# Side-chain swaps in a minibinder against N-dimethylarginine dimethylaminohydrolase

The target is N-dimethylarginine dimethylaminohydrolase from Actinomycetes, possibly a single domain of the full protein. The site combines helices bearing charged side chains with a largely hydrophobic stretch of strand and neighboring loops. The binder is a 72-residue miniprotein. All structures and binding outcomes here are computed predictions, with no measurements behind them.

Target sequence: MKPEPGLPDMVFAANAAVVVEGRVFGSLFLAPERRPESVPYESWFKAEGYEVHYPESVCEGEGDLVPAGRWILAGTGFRTTRRAHREVQEFFGVPVIGLTLVDPYFYHLDTALFVLDEENIAYYPEAFSPGSREVLARLYPDAVLATREDAMAFGLNSVSDGRHVFVSPGATALTARLADRGYVPVPVDLSEFHKAGGGIKCCTQEIRS

Starting binder: MKIEILAFYDEDGKEVDPILILIFDKNGKLKSIFMNDEDKPGDPFIRLKNATEEEAIKYVKSKGDYKVKRFR

Computed backbone of the complex, before any changes:
Amino acid sequence: MKPEPGLPDMVFAANAAVVVEGRVFGSLFLAPERRPESVPYESWFKAEGYEVHYPESVCEGEGDLVPAGRWILAGTGFRTTRRAHREVQEFFGVPVIGLTLVDPYFYHLDTALFVLDEENIAYYPEAFSPGSREVLARLYPDAVLATREDAMAFGLNSVSDGRHVFVSPGATALTARLADRGYVPVPVDLSEFHKAGGGIKCCTQEIRS
Amino acid sequence: MKIEILAFYDEDGKEVDPILILIFDKNGKLKSIFMNDEDKPGDPFIRLKNATEEEAIKYVKSKGDYKVKRFR
């Protein structure tokens, strides 16, 4: 999609929507200046034949809504409301596990967590409230844990195809741990996007069937 | 380990809080219940110690006339 004039963050497509099984849950951005970003995405999805729903509550798309197979992991505390999690569950018919973010440096879930494959995730535990950490530890006892240095390098704003992990080269401990677990880290240097506050995941839009 | 999620819905079909996360061992024995309750400020996920599944459902239903849906 081409960027629209006056919409400087459109290159960060992941915040625009969540797409599951031909259905689109759009975003209602917290910042009013970003709210027009939904219009071009909505138009494109409708033209491609997708069912589109827009929330009544503030919700920032795949930035805070991470489909993880059997359920959706959902962030709250900064950019997406807890009420939006219920709208998502009603719309997709898939359970939503709400996780509380507590460090304003990691204000979207996808800066603190990403899915590795159908069964596992990587995450930075200290981005989450103690209750959310306990839930994640029980759901994902074999998760790949990131250090704060990894997280600050946008290491959790990554994309995995189930084996290849496209990850910031600055996330060195995470990269080593991924390799130790049999994943194939593929370093992608997005240093210019990092200065704008985004990473690899933020530059993508996953369409899931 | 087997994980099941209970969601609750009001008479209009709208989802309400809380959700329950049920964690079973390989023999089907309930090991943990977590509840995410929006009415609890701070950290809403709490572990319900020593509760049965029935007791946790009864607690949620004490808040209203809700229907339950189980996700396996």

Each mutant is built on the best design so far, the incumbent, and compared with it. Swaps always refer to binder residues.

## I21->A and D43->Y

Modelled with the target, the I21->A, D43->Y mutant appears to be a far weaker binder. In the incumbent, I21 on strand 2 grazes target I97, V135 and L139. The loop residue D43 lies against target S129 and P130 and hydrogen-bonds to S129 and the G131 backbone.

The mutant has no reliable docked position. Alanine removes hydrophobic bulk, and tyrosine puts a large ring in a small polar niche. Either could be responsible, and both are discarded.

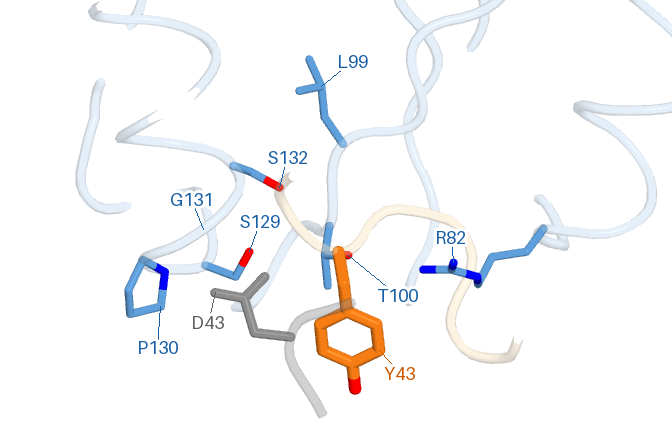
D43->Y, overlaid on the incumbent's pose near target S129, P130 and G131, with the old side chain gray, the new one orange and target residues blue. Each close-up shows one of several predicted models, with close polar atoms joined by dashes; the description keeps to bonds found in a majority of the models.

## D43->L and F71->M

Together, D43->L and F71->M seem to diminish predicted affinity sharply, and again no dependable complex emerges. Leucine cannot make the side-chain hydrogen bonds of aspartate. On strand 5, flexible methionine replaces the ring that rests on target P95. Their effects cannot be separated, and the starting design remains the incumbent.

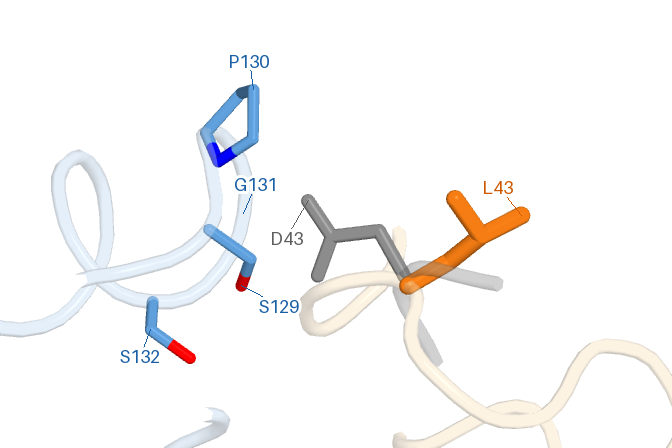
D43->L, overlaid on the incumbent's pose beside target S129, P130, G131 and S132.

## E15->L

The computed effect of E15->L on binding is neutral. Like glutamate, leucine at this loop position lies against target R86, Q89 and E90 and keeps a backbone hydrogen bond to E90, but it loses the bond to Q89.

Elsewhere, binder Y9 also loses its bond to target Q89, binder P44 leaves target R82, and the backbone of binder R72 bonds to target R70. The hydrogen bonds to Q89 appear dispensable, and the swap is not adopted.

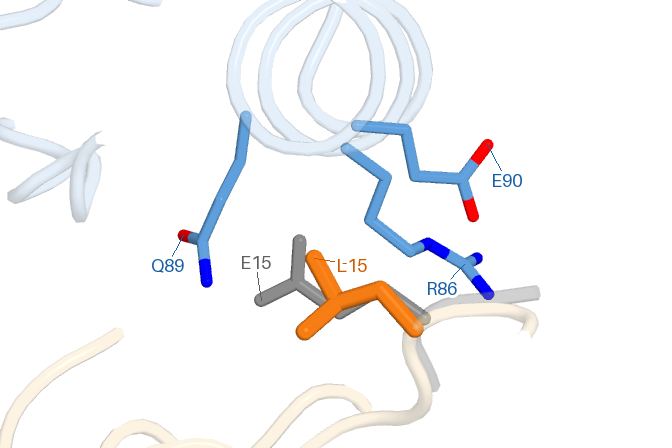
E15->L beside target R86, Q89 and E90.

## S32->D

With S32->D on strand 3, the predicted outcome is an improvement in binding. Serine offers target R138 a hydrogen bond, whereas aspartate forms a salt bridge with it. Pairing a carboxylate with the positive guanidinium group is the likely source of the gain, perhaps helped by offsetting the charge of nearby binder R47. This mutant becomes the incumbent.

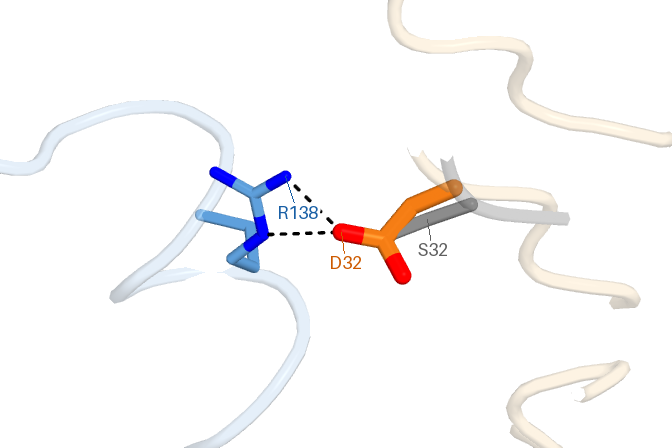
S32->D next to target R138.

## I23->F

I23->F is expected to leave binding essentially unchanged. Isoleucine on strand 2 rests against target R138, and the larger phenylalanine reaches L139 as well. Binder E15 gains packing against target R86 and E90 and binder N36 bonds to target R82, while binder M1 loses touch with target P141. The added contact brings no net benefit, so I23 stays.

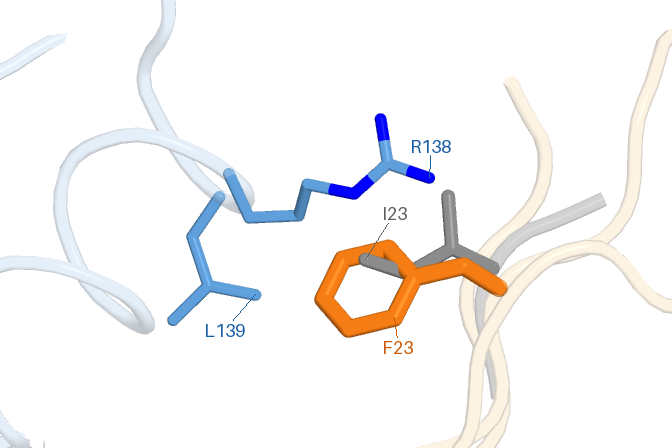
I23->F with target R138 and L139.

## K31->L

The K31->L mutant is predicted to bind about as avidly as the incumbent. Lysine and leucine at this strand 3 position both only brush target R138. Removing the positive charge probably matters little because the side chain is so peripheral. K31 is retained.

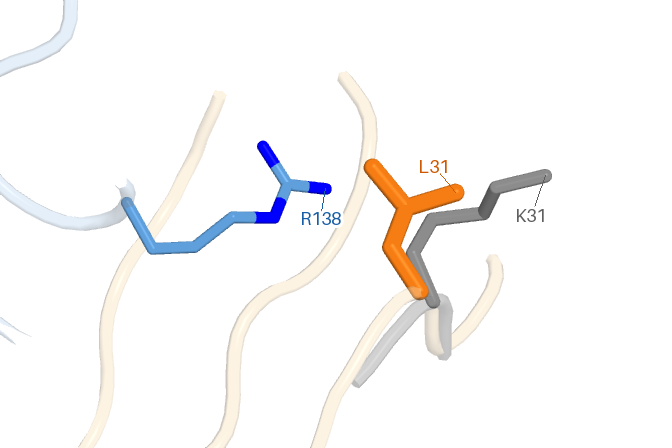
K31->L near target R138.

## D32->P and F71->I

In the modelled complex, the D32->P, F71->I mutant looks like a much weaker binder. It has no credible pose from which to read contacts. Proline removes the carboxylate paired with target R138 and, lacking a backbone NH, may disrupt strand 3. Isoleucine removes the ring lying on target P95. Either or both could explain the loss, and neither is kept.

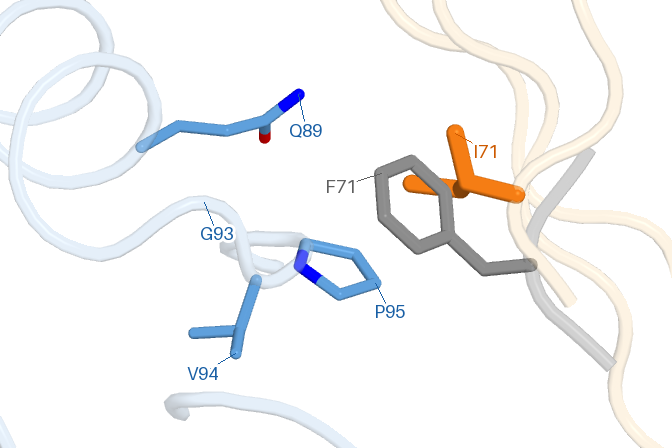
F71->I, overlaid on the incumbent's pose near target Q89, G93, V94 and P95.

## Y9->K and I19->L

Y9->K with I19->L seems to enhance predicted affinity. On strand 1, tyrosine hydrogen-bonds to target Q89, whereas lysine has no persistent partner. On strand 2, isoleucine packs against target I97, whereas leucine only skims R86, Q89 and V96.

Nearby, binder D17 gains packing against target R86, and binder E15 trades its backbone hydrogen bond to target E90 for packing. These contacts do not clearly explain the gain, and neither swap can be credited alone. Both enter the incumbent.

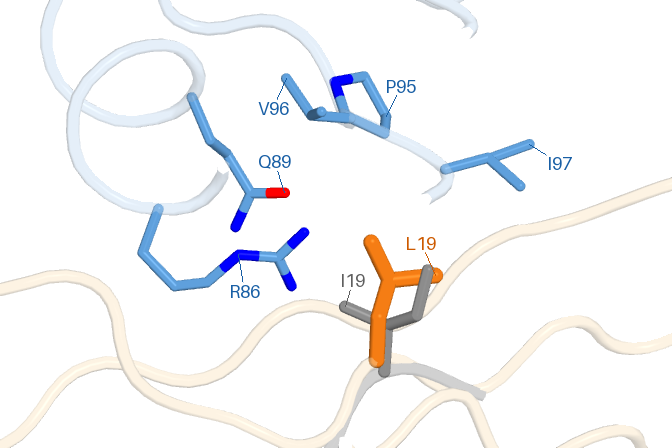
I19->L among target R86, Q89, P95, V96 and I97.

## I23->F with K9 and L19 in place

On the updated incumbent, the computed effect of I23->F is neutral. Phenylalanine again extends the contact from target R138 to L139, and binder M1 again leaves target P141. Extra bulk here goes unrewarded in both backgrounds, and the swap is dropped.

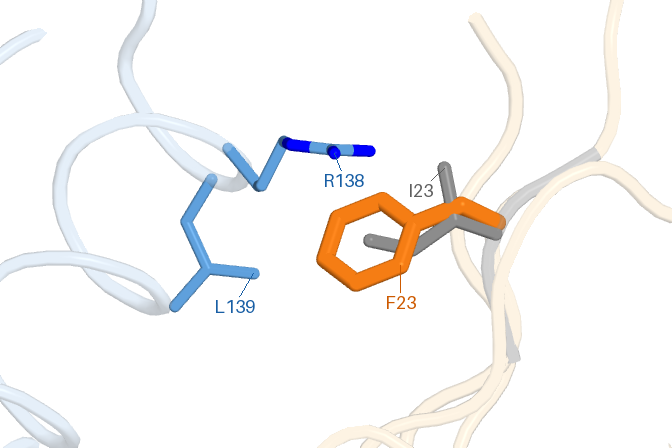
I23->F in the updated binder, beside target R138 and L139.

## D43->G and F71->W

When D43->G and F71->W are made together, the predicted outcome is little change in binding. Glycine gives up the hydrogen bonds to target S129 and G131 and has only a glancing contact with T100. Tryptophan keeps the contact with target P95, spreads onto Q89, G93 and V94, and hydrogen-bonds to the G93 backbone. Binder M1 leaves target P141.

A gain at position 71 may offset a loss at 43, or both swaps may be harmless. In either case D43 is not indispensable in this background. The incumbent stands.

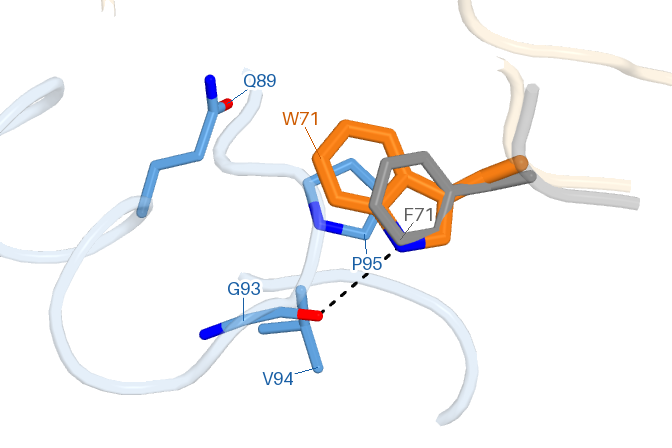
F71->W against target Q89, G93, V94 and P95.

## V16->P and P44->G

The two loop swaps V16->P and P44->G are expected to leave binding much as it is. V16 hardly reaches target R86, while proline there packs against R82 and R83. P44 rests on target R82, while glycine merely skims T100, S129 and S132.

Binder K9 gains a salt bridge to target E90, and the backbones of binder D10 and G13 bond to target R86, but binder E15 loses its hold on target Q89 and E90. The loop apparently exchanges one set of contacts for a comparable one. Neither swap is carried forward.

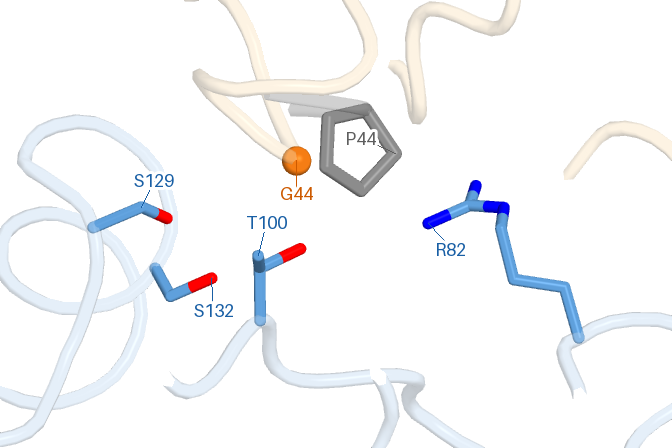
P44->G near target R82, T100, S129 and S132.

## I23->L

According to the prediction, the I23->L mutant should bind as avidly as the incumbent. Leucine lies against target R138 just as isoleucine does, although binder M1 slips off target P141. The branching of this side chain seems unimportant, and I23 stays.

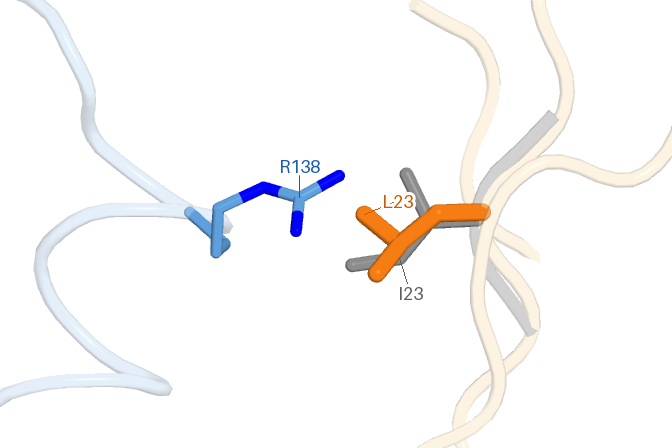
I23->L against target R138.

## I23->P

Modelled with the target, the I23->P mutant is seemingly no different as a binder. Proline still touches target R138, and binder M1 moves from target P141 to R138. Binder D32 loses both its packing and its salt bridge with R138.

Given the earlier gain from S32->D, the contacts do not explain why this loss costs so little. Charge attraction may persist without a direct bridge. The swap is not kept.

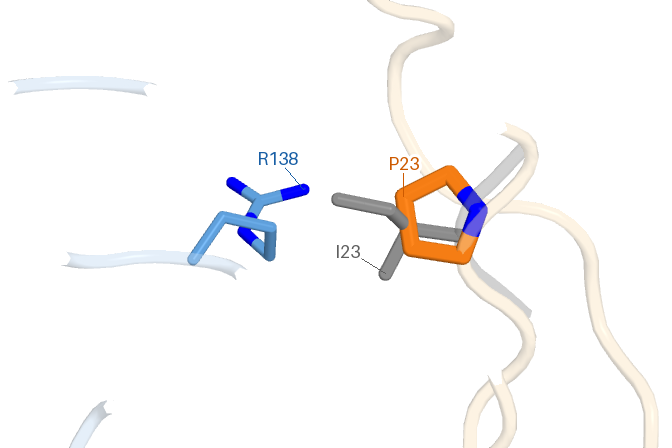
I23->P beside target R138.

## D32->E

D32->E seems to leave predicted affinity intact. Glutamate preserves both the packing and the salt bridge with target R138, suggesting that the negative charge matters more than side-chain length. D32 is retained.

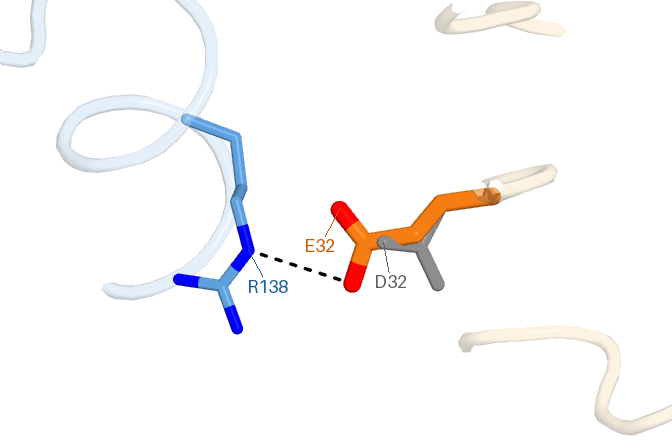
D32->E with target R138.

## F71->V

The computed effect of F71->V is unfavorable for binding. Valine still contacts target P95, but a small branched side chain probably covers the proline less well than a flat aromatic ring does.

This single swap supports an aromatic preference at position 71. The methionine and isoleucine mutants fare poorly and the tryptophan mutant holds level, although each of those carries a second swap. F71 stays.

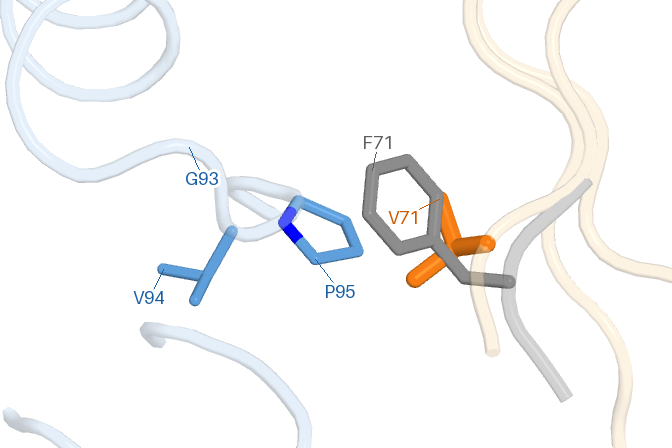
F71->V near target G93, V94 and P95.

## P44->N and F45->I

With P44->N and F45->I, the predicted outcome is improved binding. Asparagine keeps proline's contact with target R82 and adds hydrogen bonds to T100 and the G98 backbone. On strand 4, isoleucine retains phenylalanine's contacts with target G131 and V135 but gives up I97 and G98. Binder N36 gains a hydrogen bond to target R86, and binder R47 settles against target E134.

The smaller residue at 45 may leave room for the amide at 44 to reach the target strand, but the swaps are not tested separately. Both are carried forward.

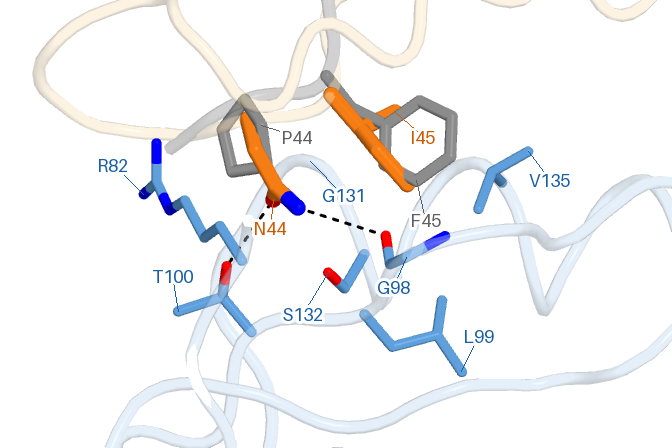
P44->N and F45->I among target R82, G98, T100, G131 and V135.

## The resulting binder

The best design overall carries Y9->K, I19->L, S32->D, P44->N and F45->I. It is predicted to bind far better than the starting design, with a confidently modelled interface.

Final binder: MKIEILAFKDEDGKEVDPLLILIFDKNGKLKDIFMNDEDKPGDNIIRLKNATEEEAIKYVKSKGDYKVKRFR

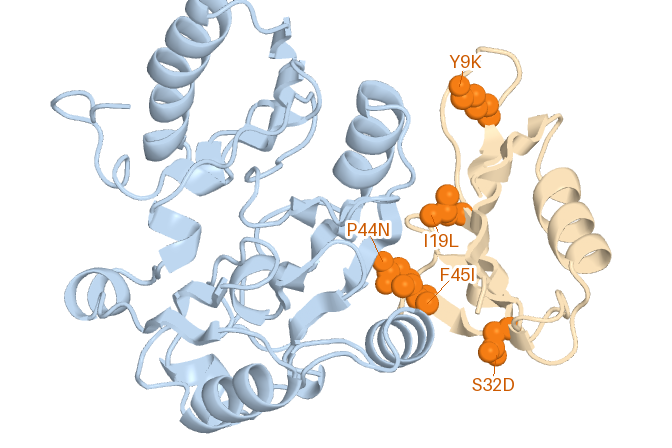
The final complex, with the target pale blue, the binder pale orange and the side chains that differ from the start as orange spheres.

## What the target favors

The predictions favor a hydrophobic center flanked by complementary charges and hydrogen bonds. Binder I3, I5, L19, I21, F34 and I45 cover target W71, P95, I97, V135 and L139, although none of them is varied alone. Position 71 is best kept aromatic over target P95.

The clearest polar preference is an acid, aspartate or glutamate, at binder position 32 facing target R138. The final model also has salt bridges from binder D17 to target R86 and from binder R47 to target E134, both untested by swaps. Asparagine at binder 44, paired with isoleucine at 45, is favored beside target G98 and T100, and lysine at 9 is favored together with leucine at 19. Binder positions 15, 23 and 31 tolerate the swaps tried without gaining from them.

The predictions argue against a small aliphatic residue at binder position 71. More tentatively, because each appears only in a double mutant, they also disfavor bulky residues at 43, proline at 32 and alanine at 21.